Student: A single lysine supplies the only positive charge in a site rich in aromatic rings and prolines. The target is an Imm45 family immunity protein from Acinetobacter, and the binder is a nanobody.

Target: MNWSKLVDNPNIRIQRGMLFKFEKKYPFKEEVIMMTCEEGFNPFGLGLISLTGAQAGDNMYTLFPNEATRNGLMSKSLIENWNEWVYPNCNINEVMIHEGLSAHEL

Starting nanobody: QVQLQESGGGLVQPGGSLRLSCAASGDISKALMLGWYRQSPGKQRELVATILKYGGKDHVYSVKGRFTISRENAKNAWYLQMNSLKPEDTGVYYCHAQYSEEDQSWGQGTQVTVSS

A model of the two together, with the target as the first chain:
């Protein structure tokens, strides 16, 4: 149940409930945590919702392209496309992933 | 370099609304980030809101619940809807587009004045 670098985990399937922690550099300079979330009426709908910051709890922050999620999204694809899909001013080597919180950890 | 032109600024009473528009000379669908910034007299230009290529929106706490950013790729334009305006929102508003770290563009600014 520990944070690890996303780039050190290139062969895992991205599943709902996983968490990502990273710094939005220019212009925000703010560390954020986001959670992988499904989009209800879209069978391929997978994206991120913000858990921290001014957008916490708002609508889906971003949706990954359907072609990337159609047969399951692998972390390698997310690593390669992070700047377009999630945030462009980000150091991918600093992005942390967590498999998901449990009630024990809260 | 893509050229940007703001419109929609003006004078409005506290509690009022304005809608800013940014028109771009080029294809904004390829922009990684589009934004709105503002500069009050005697202060540094500050971020207001951003919208990303795949729709991710963000904003600063001071405008939470009051300002909404949106984009229309087909019109090469993006917008800032400003509701519940306060005197503290007074300033020059600039639109911004980032296509890469090295390829960024700014508009010339539009004045927004919130005063009784």

How do they meet?

Tutor: Every structure and binding outcome here is predicted rather than measured. Numbering runs sequentially along each chain, without an antibody scheme. That lysine, target K24, pairs with binder D58 in CDR2. The binder's CDR1 rests on target P88, its framework covers target P27 and F28, and its CDR3 reaches target N89.

Student: Is a mutant with T to I at position 50 and K to R at position 53 predicted to bind more or less avidly than the start?

Tutor: About equally, so the start remains the running best. Both mutations preserve existing CDR2 contacts. Isoleucine lies against target F28 as threonine does, and arginine keeps the salt bridge to target E84.

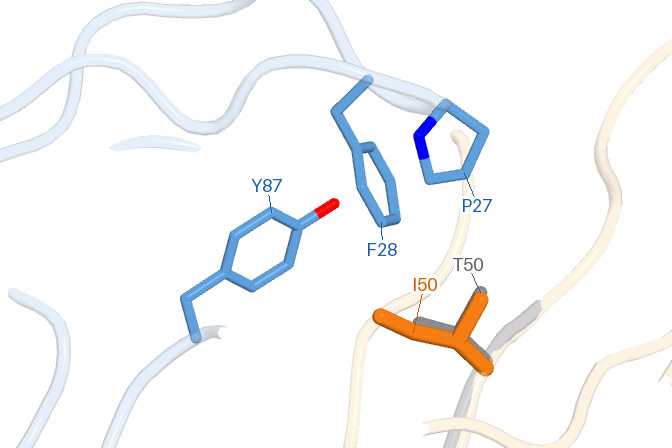
T to I at position 50 near target P27, F28 and Y87, with the old side chain gray, the new one orange and target residues blue. These views use one predicted model apiece and draw its polar contacts as dashes; only those that persist from model to model count as bonds in the text.

Student: Pick the word for predicted binding with L to T at position 52: stronger or weaker?

Tutor: Stronger, by a wide margin, and this becomes the running best. In CDR2, leucine touches target Y61, Y87 and P88, while threonine touches only Y87. However, binder D58 gains a hydrogen bond and packing with target Y61, and binder T50 reaches target P27, though binder Y37 loses its bond to target Y26. The smaller side chain may let its neighbours settle closer.

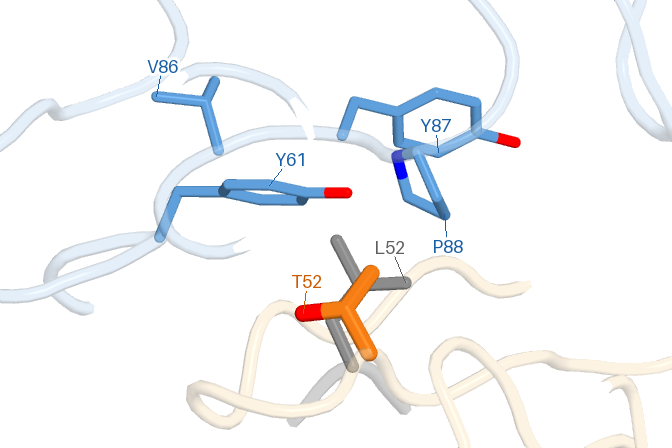
L to T at position 52, with target Y61, V86, Y87 and P88.

Student: Does M to E at position 33, together with Q to E at position 104, outperform the running best?

Tutor: No, it is predicted to underperform badly, and no reliable pose emerges. Binder M33 in CDR1 normally sits against target P27, Y87 and P88, and Q104 in CDR3 hydrogen-bonds to target Y26. Burying a charge against that largely nonpolar patch is probably costly, but either mutation could be responsible.

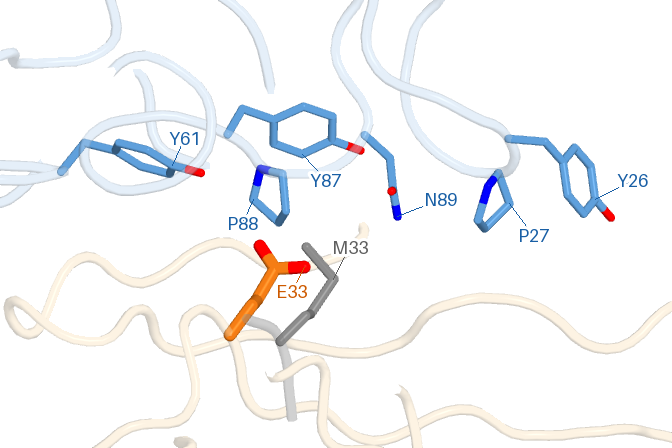
M to E at position 33, with target P27, Y87 and P88 among the residues drawn.

Student: I need something at least as good as the running best. Does Y to W at position 54 with Q to H at position 104 clear that bar?

Tutor: Yes, it surpasses it in the prediction, and both mutations carry forward. Tryptophan offers a broader ring to the same target residues, P65, E84 and W85. Histidine trades glutamine's hydrogen bond for packing on target Y26, which also gains contacts from binder Y37 and H96. Binder G56 loses its backbone bond to target Y61. Neither mutation can take the credit alone.

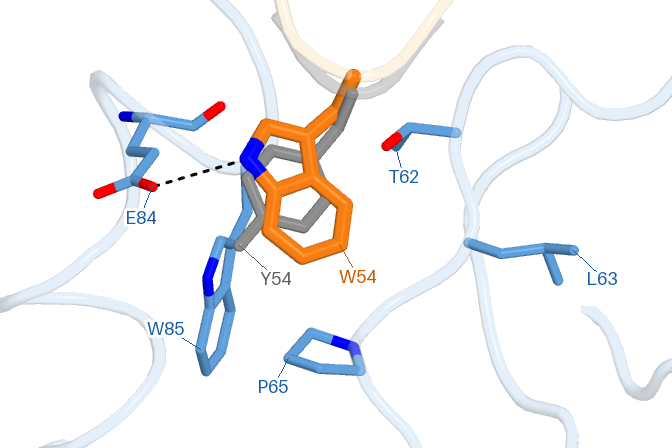
Y to W at position 54, with target T62, L63, P65, E84 and W85.

Student: What verdict would you give V in place of G at position 56?

Tutor: Very unfavourable; predicted binding drops sharply, and the complex cannot be placed with confidence. This CDR2 glycine only grazes target Y61. A branched valine may be too bulky there, or may strain the loop's backbone.

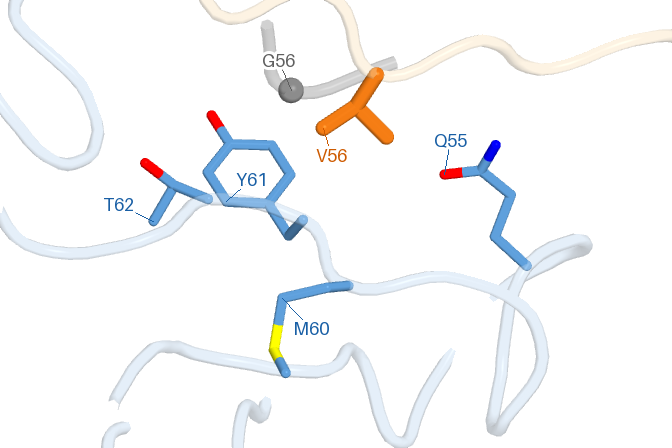
G to V at position 56, with target Q55, M60, Y61 and T62.

Student: Do L to F at position 32 and H to Y at position 96 improve recognition?

Tutor: No, predicted recognition is much worse, with no dependable pose. In the running best, L32 in CDR1 rests on target P88 and H96 in CDR3 on target Y26. Both replacements are larger and might disturb the fit, but their effects cannot be separated.

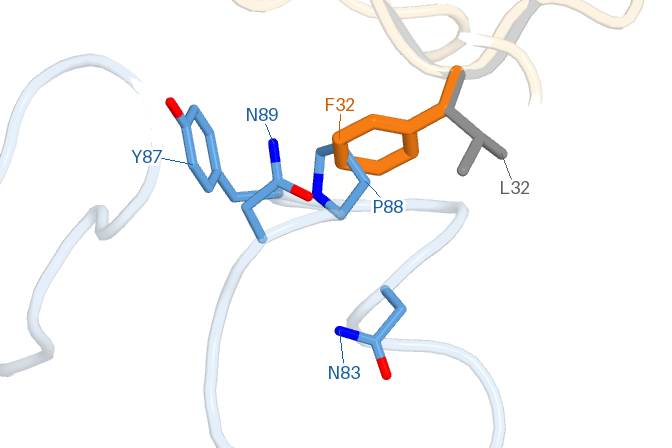
L to F at position 32, laid onto the earlier pose near target Y87, P88 and N89.

Student: Would D to H at position 58 bind more or less avidly?

Tutor: Far less avidly, by prediction. Histidine hydrogen-bonds to target K24 and Q55 and still touches F28, but it gives up aspartate's salt bridge to K24 and its contacts with target Y61. A mostly neutral ring is probably a poor substitute for a negative charge beside that lysine.

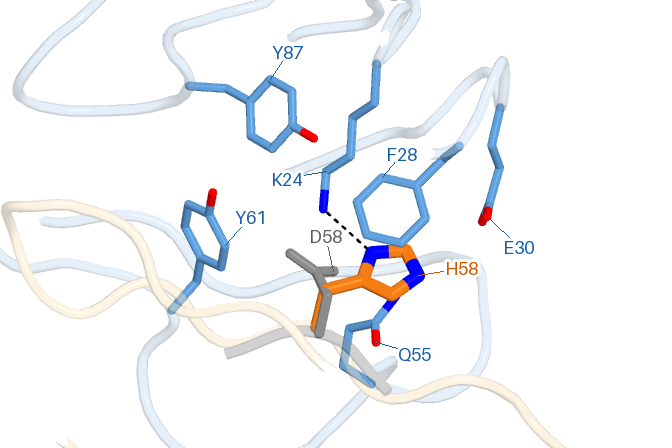
D to H at position 58, with target K24, F28, Q55 and Y61 among its neighbours.

Student: Stronger or weaker with G to S at position 55?

Tutor: Much weaker in the model, and the nanobody binds in a different pose. Glycine barely reaches target Y61, and serine only brushes target Y61, T62 and L63. Those contacts explain little; perhaps CDR2 needs a backbone shape that glycine adopts most easily.

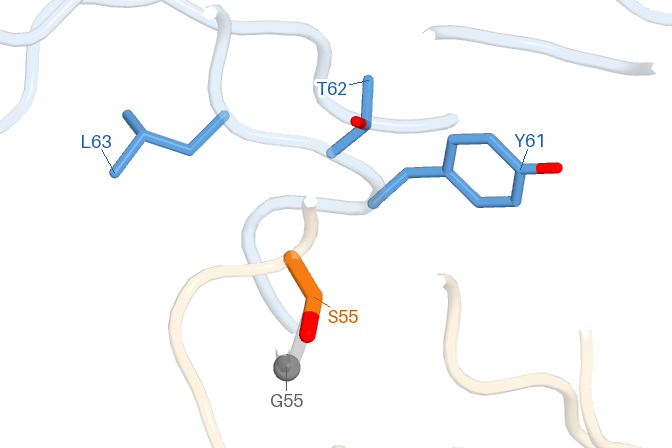
G to S at position 55, with the old binder laid onto the new pose near target Y61, T62 and L63.

Student: Is it fair to say that G to A at position 56 outperforms the running best?

Tutor: Yes, it is predicted to, and it becomes the running best. Alanine's methyl turns a glancing touch into packing against target Y61. In the framework, binder Y61 and K64 gain hydrogen bonds to the backbone of target G53 and A54 respectively, while binder T52 leaves target Y87. There seems to be room for a methyl, but not for valine's branch.

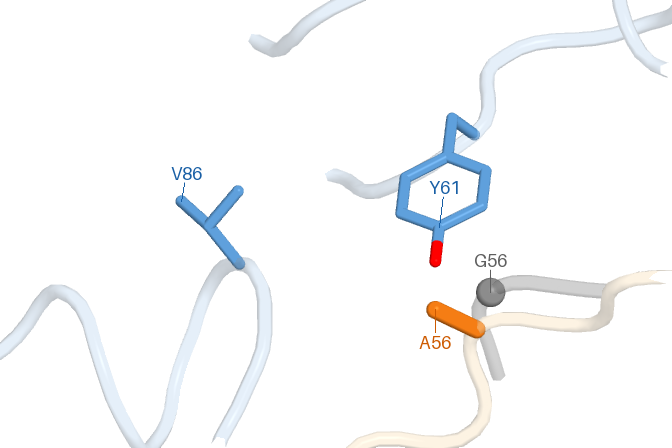
G to A at position 56, with target Y61 and V86.

Student: Does T to Y at position 50 with H to W at position 96 at least equal the running best?

Tutor: Yes, it roughly matches it in predicted binding, without replacing it. Binder Y50 keeps target F28, reaches Y87 and hydrogen-bonds to target K24 and Y61. Binder W96 covers target P27 as well as Y26. But binder D58 loses its hold on target Y61, and binder H59 its bond to target Q55, so gains and losses may cancel.

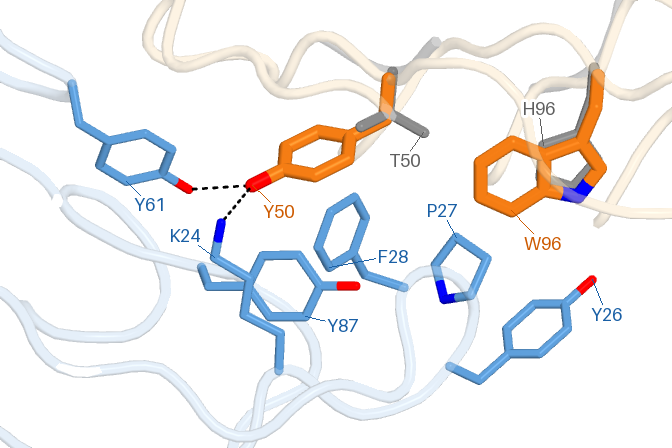
T to Y at position 50 and H to W at position 96, with target K24, Y26, P27, F28, Y61 and Y87.

Student: What is the verdict on T to S at position 50 with H to Y at position 59?

Tutor: Unfavourable; computed binding goes down. Serine lacks threonine's methyl and makes no lasting contact with target F28. Tyrosine keeps histidine's backbone hydrogen bond to target Q55. The lost packing is a plausible cause, though the pair does not isolate it.

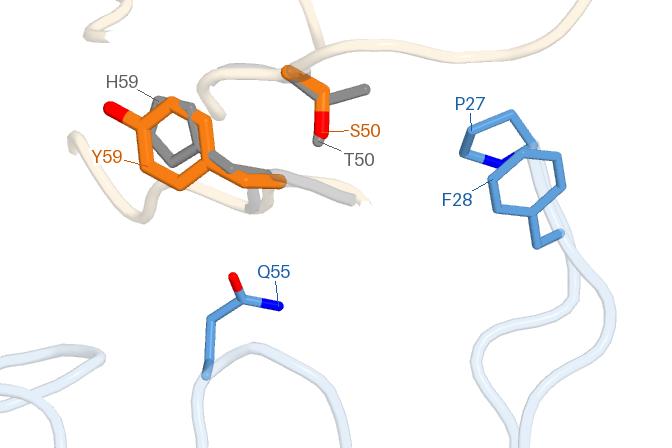
H to Y at position 59 and T to S at position 50, with target P27, F28 and Q55.

Student: Does D to Q at position 58 improve recognition?

Tutor: No, modelled recognition worsens greatly. Glutamine hydrogen-bonds to target K24 and E30, but the salt bridge and the contacts with target Y61 disappear. As with histidine, hydrogen bonds apparently cannot replace the short, charged aspartate.

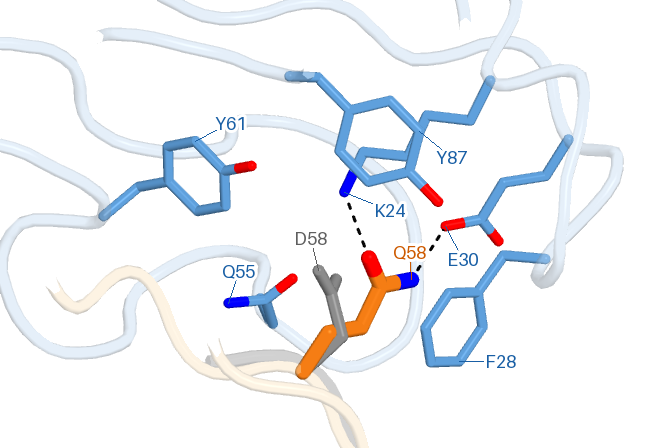
D to Q at position 58, with target K24, F28, E30, Q55, Y61 and Y87.

Student: More or less avid with M to S at position 33 and D to N at position 58?

Tutor: Far less avid in the prediction, which yields no trustworthy pose. Serine removes most of the side chain that covers target Y87 and P88. Asparagine keeps aspartate's shape but lacks its charge for target K24. That fits the other results at position 58, although either mutation may contribute.

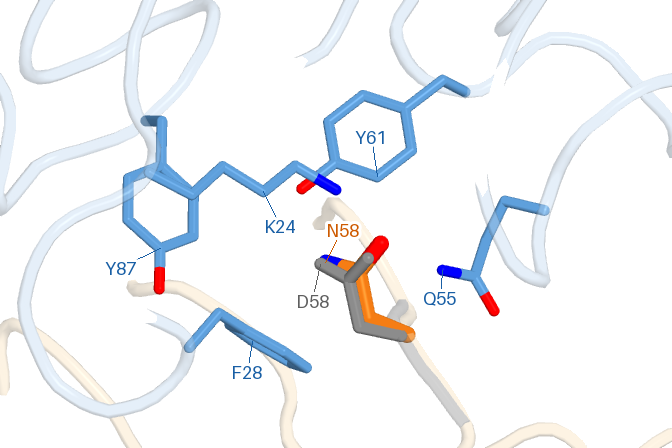
D to N at position 58, laid onto the earlier pose near target K24, F28, Q55 and Y61.

Student: Which word fits Q to G at position 98, stronger or weaker?

Tutor: Much weaker, by computation, and the pose is uncertain. Glycine removes the side chain that hydrogen-bonds to target N89. It may also loosen CDR3, so the lost bond need not be the whole explanation.

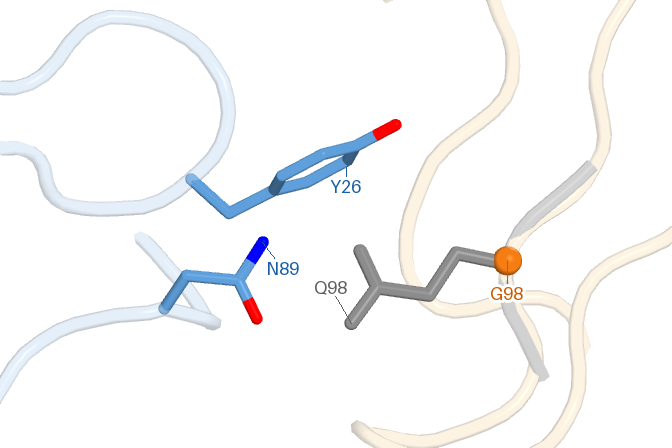
Q to G at position 98, laid onto the earlier pose near target Y26 and N89.

Student: Does K to Q at position 57 outperform the running best?

Tutor: No, predicted performance is on par, and the lysine stays. Either side chain only skims target Q55 and Y61, so the charge at this CDR2 position seems to matter little. Binder K64 loses its bond to target A54 without evident cost.

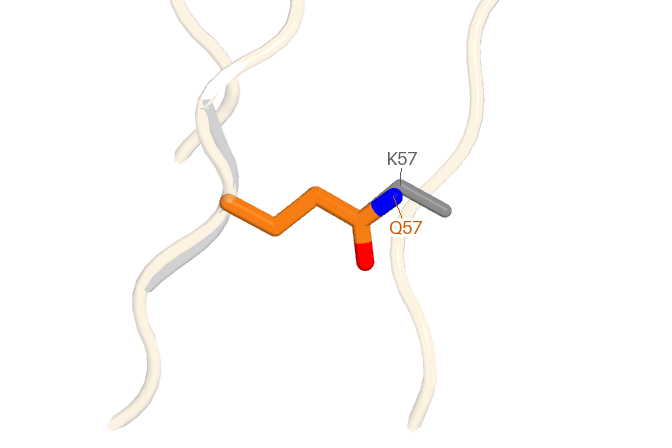
K to Q at position 57, with no target residue close enough to be drawn.

Student: Does H to Y at position 104 meet the bar set by the running best?

Tutor: No, it is predicted to fall far short. Histidine lies against target Y26, whereas tyrosine finds no stable contact, and binder H96 loses Y26 too. The larger ring probably cannot fit where histidine or glutamine does.

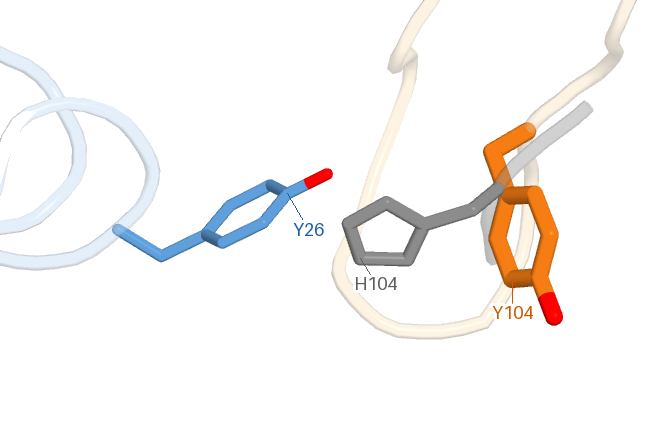
H to Y at position 104, with target Y26.

Student: What verdict goes to T to Y at position 50 with W to Y at position 54?

Tutor: Strongly unfavourable; predicted binding falls steeply. Binder Y54 still touches target P65, E84 and W85, but lacks the hydrogen bond that W54 makes to the backbone of target L63 in the running best. Binder Y50 again bonds to target K24 and Y61, while binder D58 loses that tyrosine. Since Y50 is tolerated alongside W96, losing W54 is the likelier cause, though W96 may be compensating in that mutant.

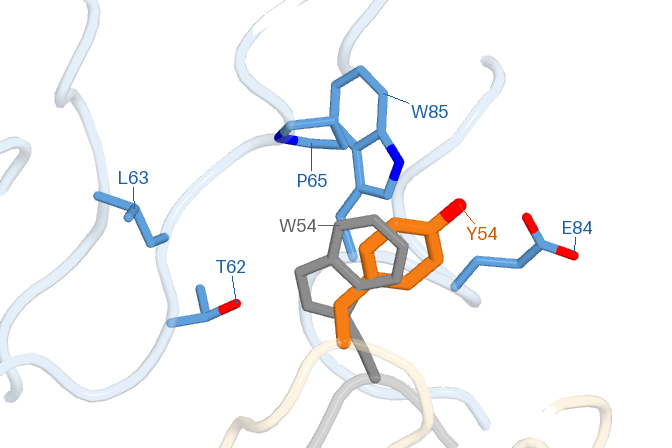
W to Y at position 54, with target T62, L63, P65, E84 and W85.

Student: Which design comes out best overall?

Tutor: The one with L to T at position 52, Y to W at position 54, G to A at position 56 and Q to H at position 104. It is predicted to bind far better than the start, with a confidently modelled interface.

Final nanobody: QVQLQESGGGLVQPGGSLRLSCAASGDISKALMLGWYRQSPGKQRELVATITKWGAKDHVYSVKGRFTISRENAKNAWYLQMNSLKPEDTGVYYCHAQYSEEDHSWGQGTQVTVSS

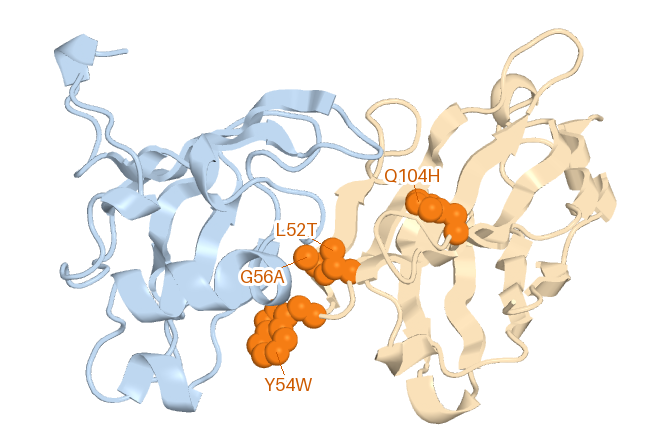
The whole final complex, with the target pale blue, the binder pale orange and side chains that differ from the start as orange spheres.

Student: So what does this target want from a binder?

Tutor: The predictions favor a closely fitted CDR2. That means aspartate at binder position 58 for target K24 and Y61, a compact threonine at 52, glycine at 55 and alanine at 56. They also lean toward tryptophan at 54, against target P65 and W85, and enough side chain at 50 to reach target F28. Position 57 appears more forgiving.

Beyond CDR2, they favor glutamine at 98 for target N89 and histidine at 104 for target Y26. Keeping the nonpolar L32 and M33 over target P88 looks prudent, though that evidence comes only from paired mutations. They argue against removing the charge at 58 or the side chain at 98, and against serine at 55, valine at 56 and tyrosine at 104.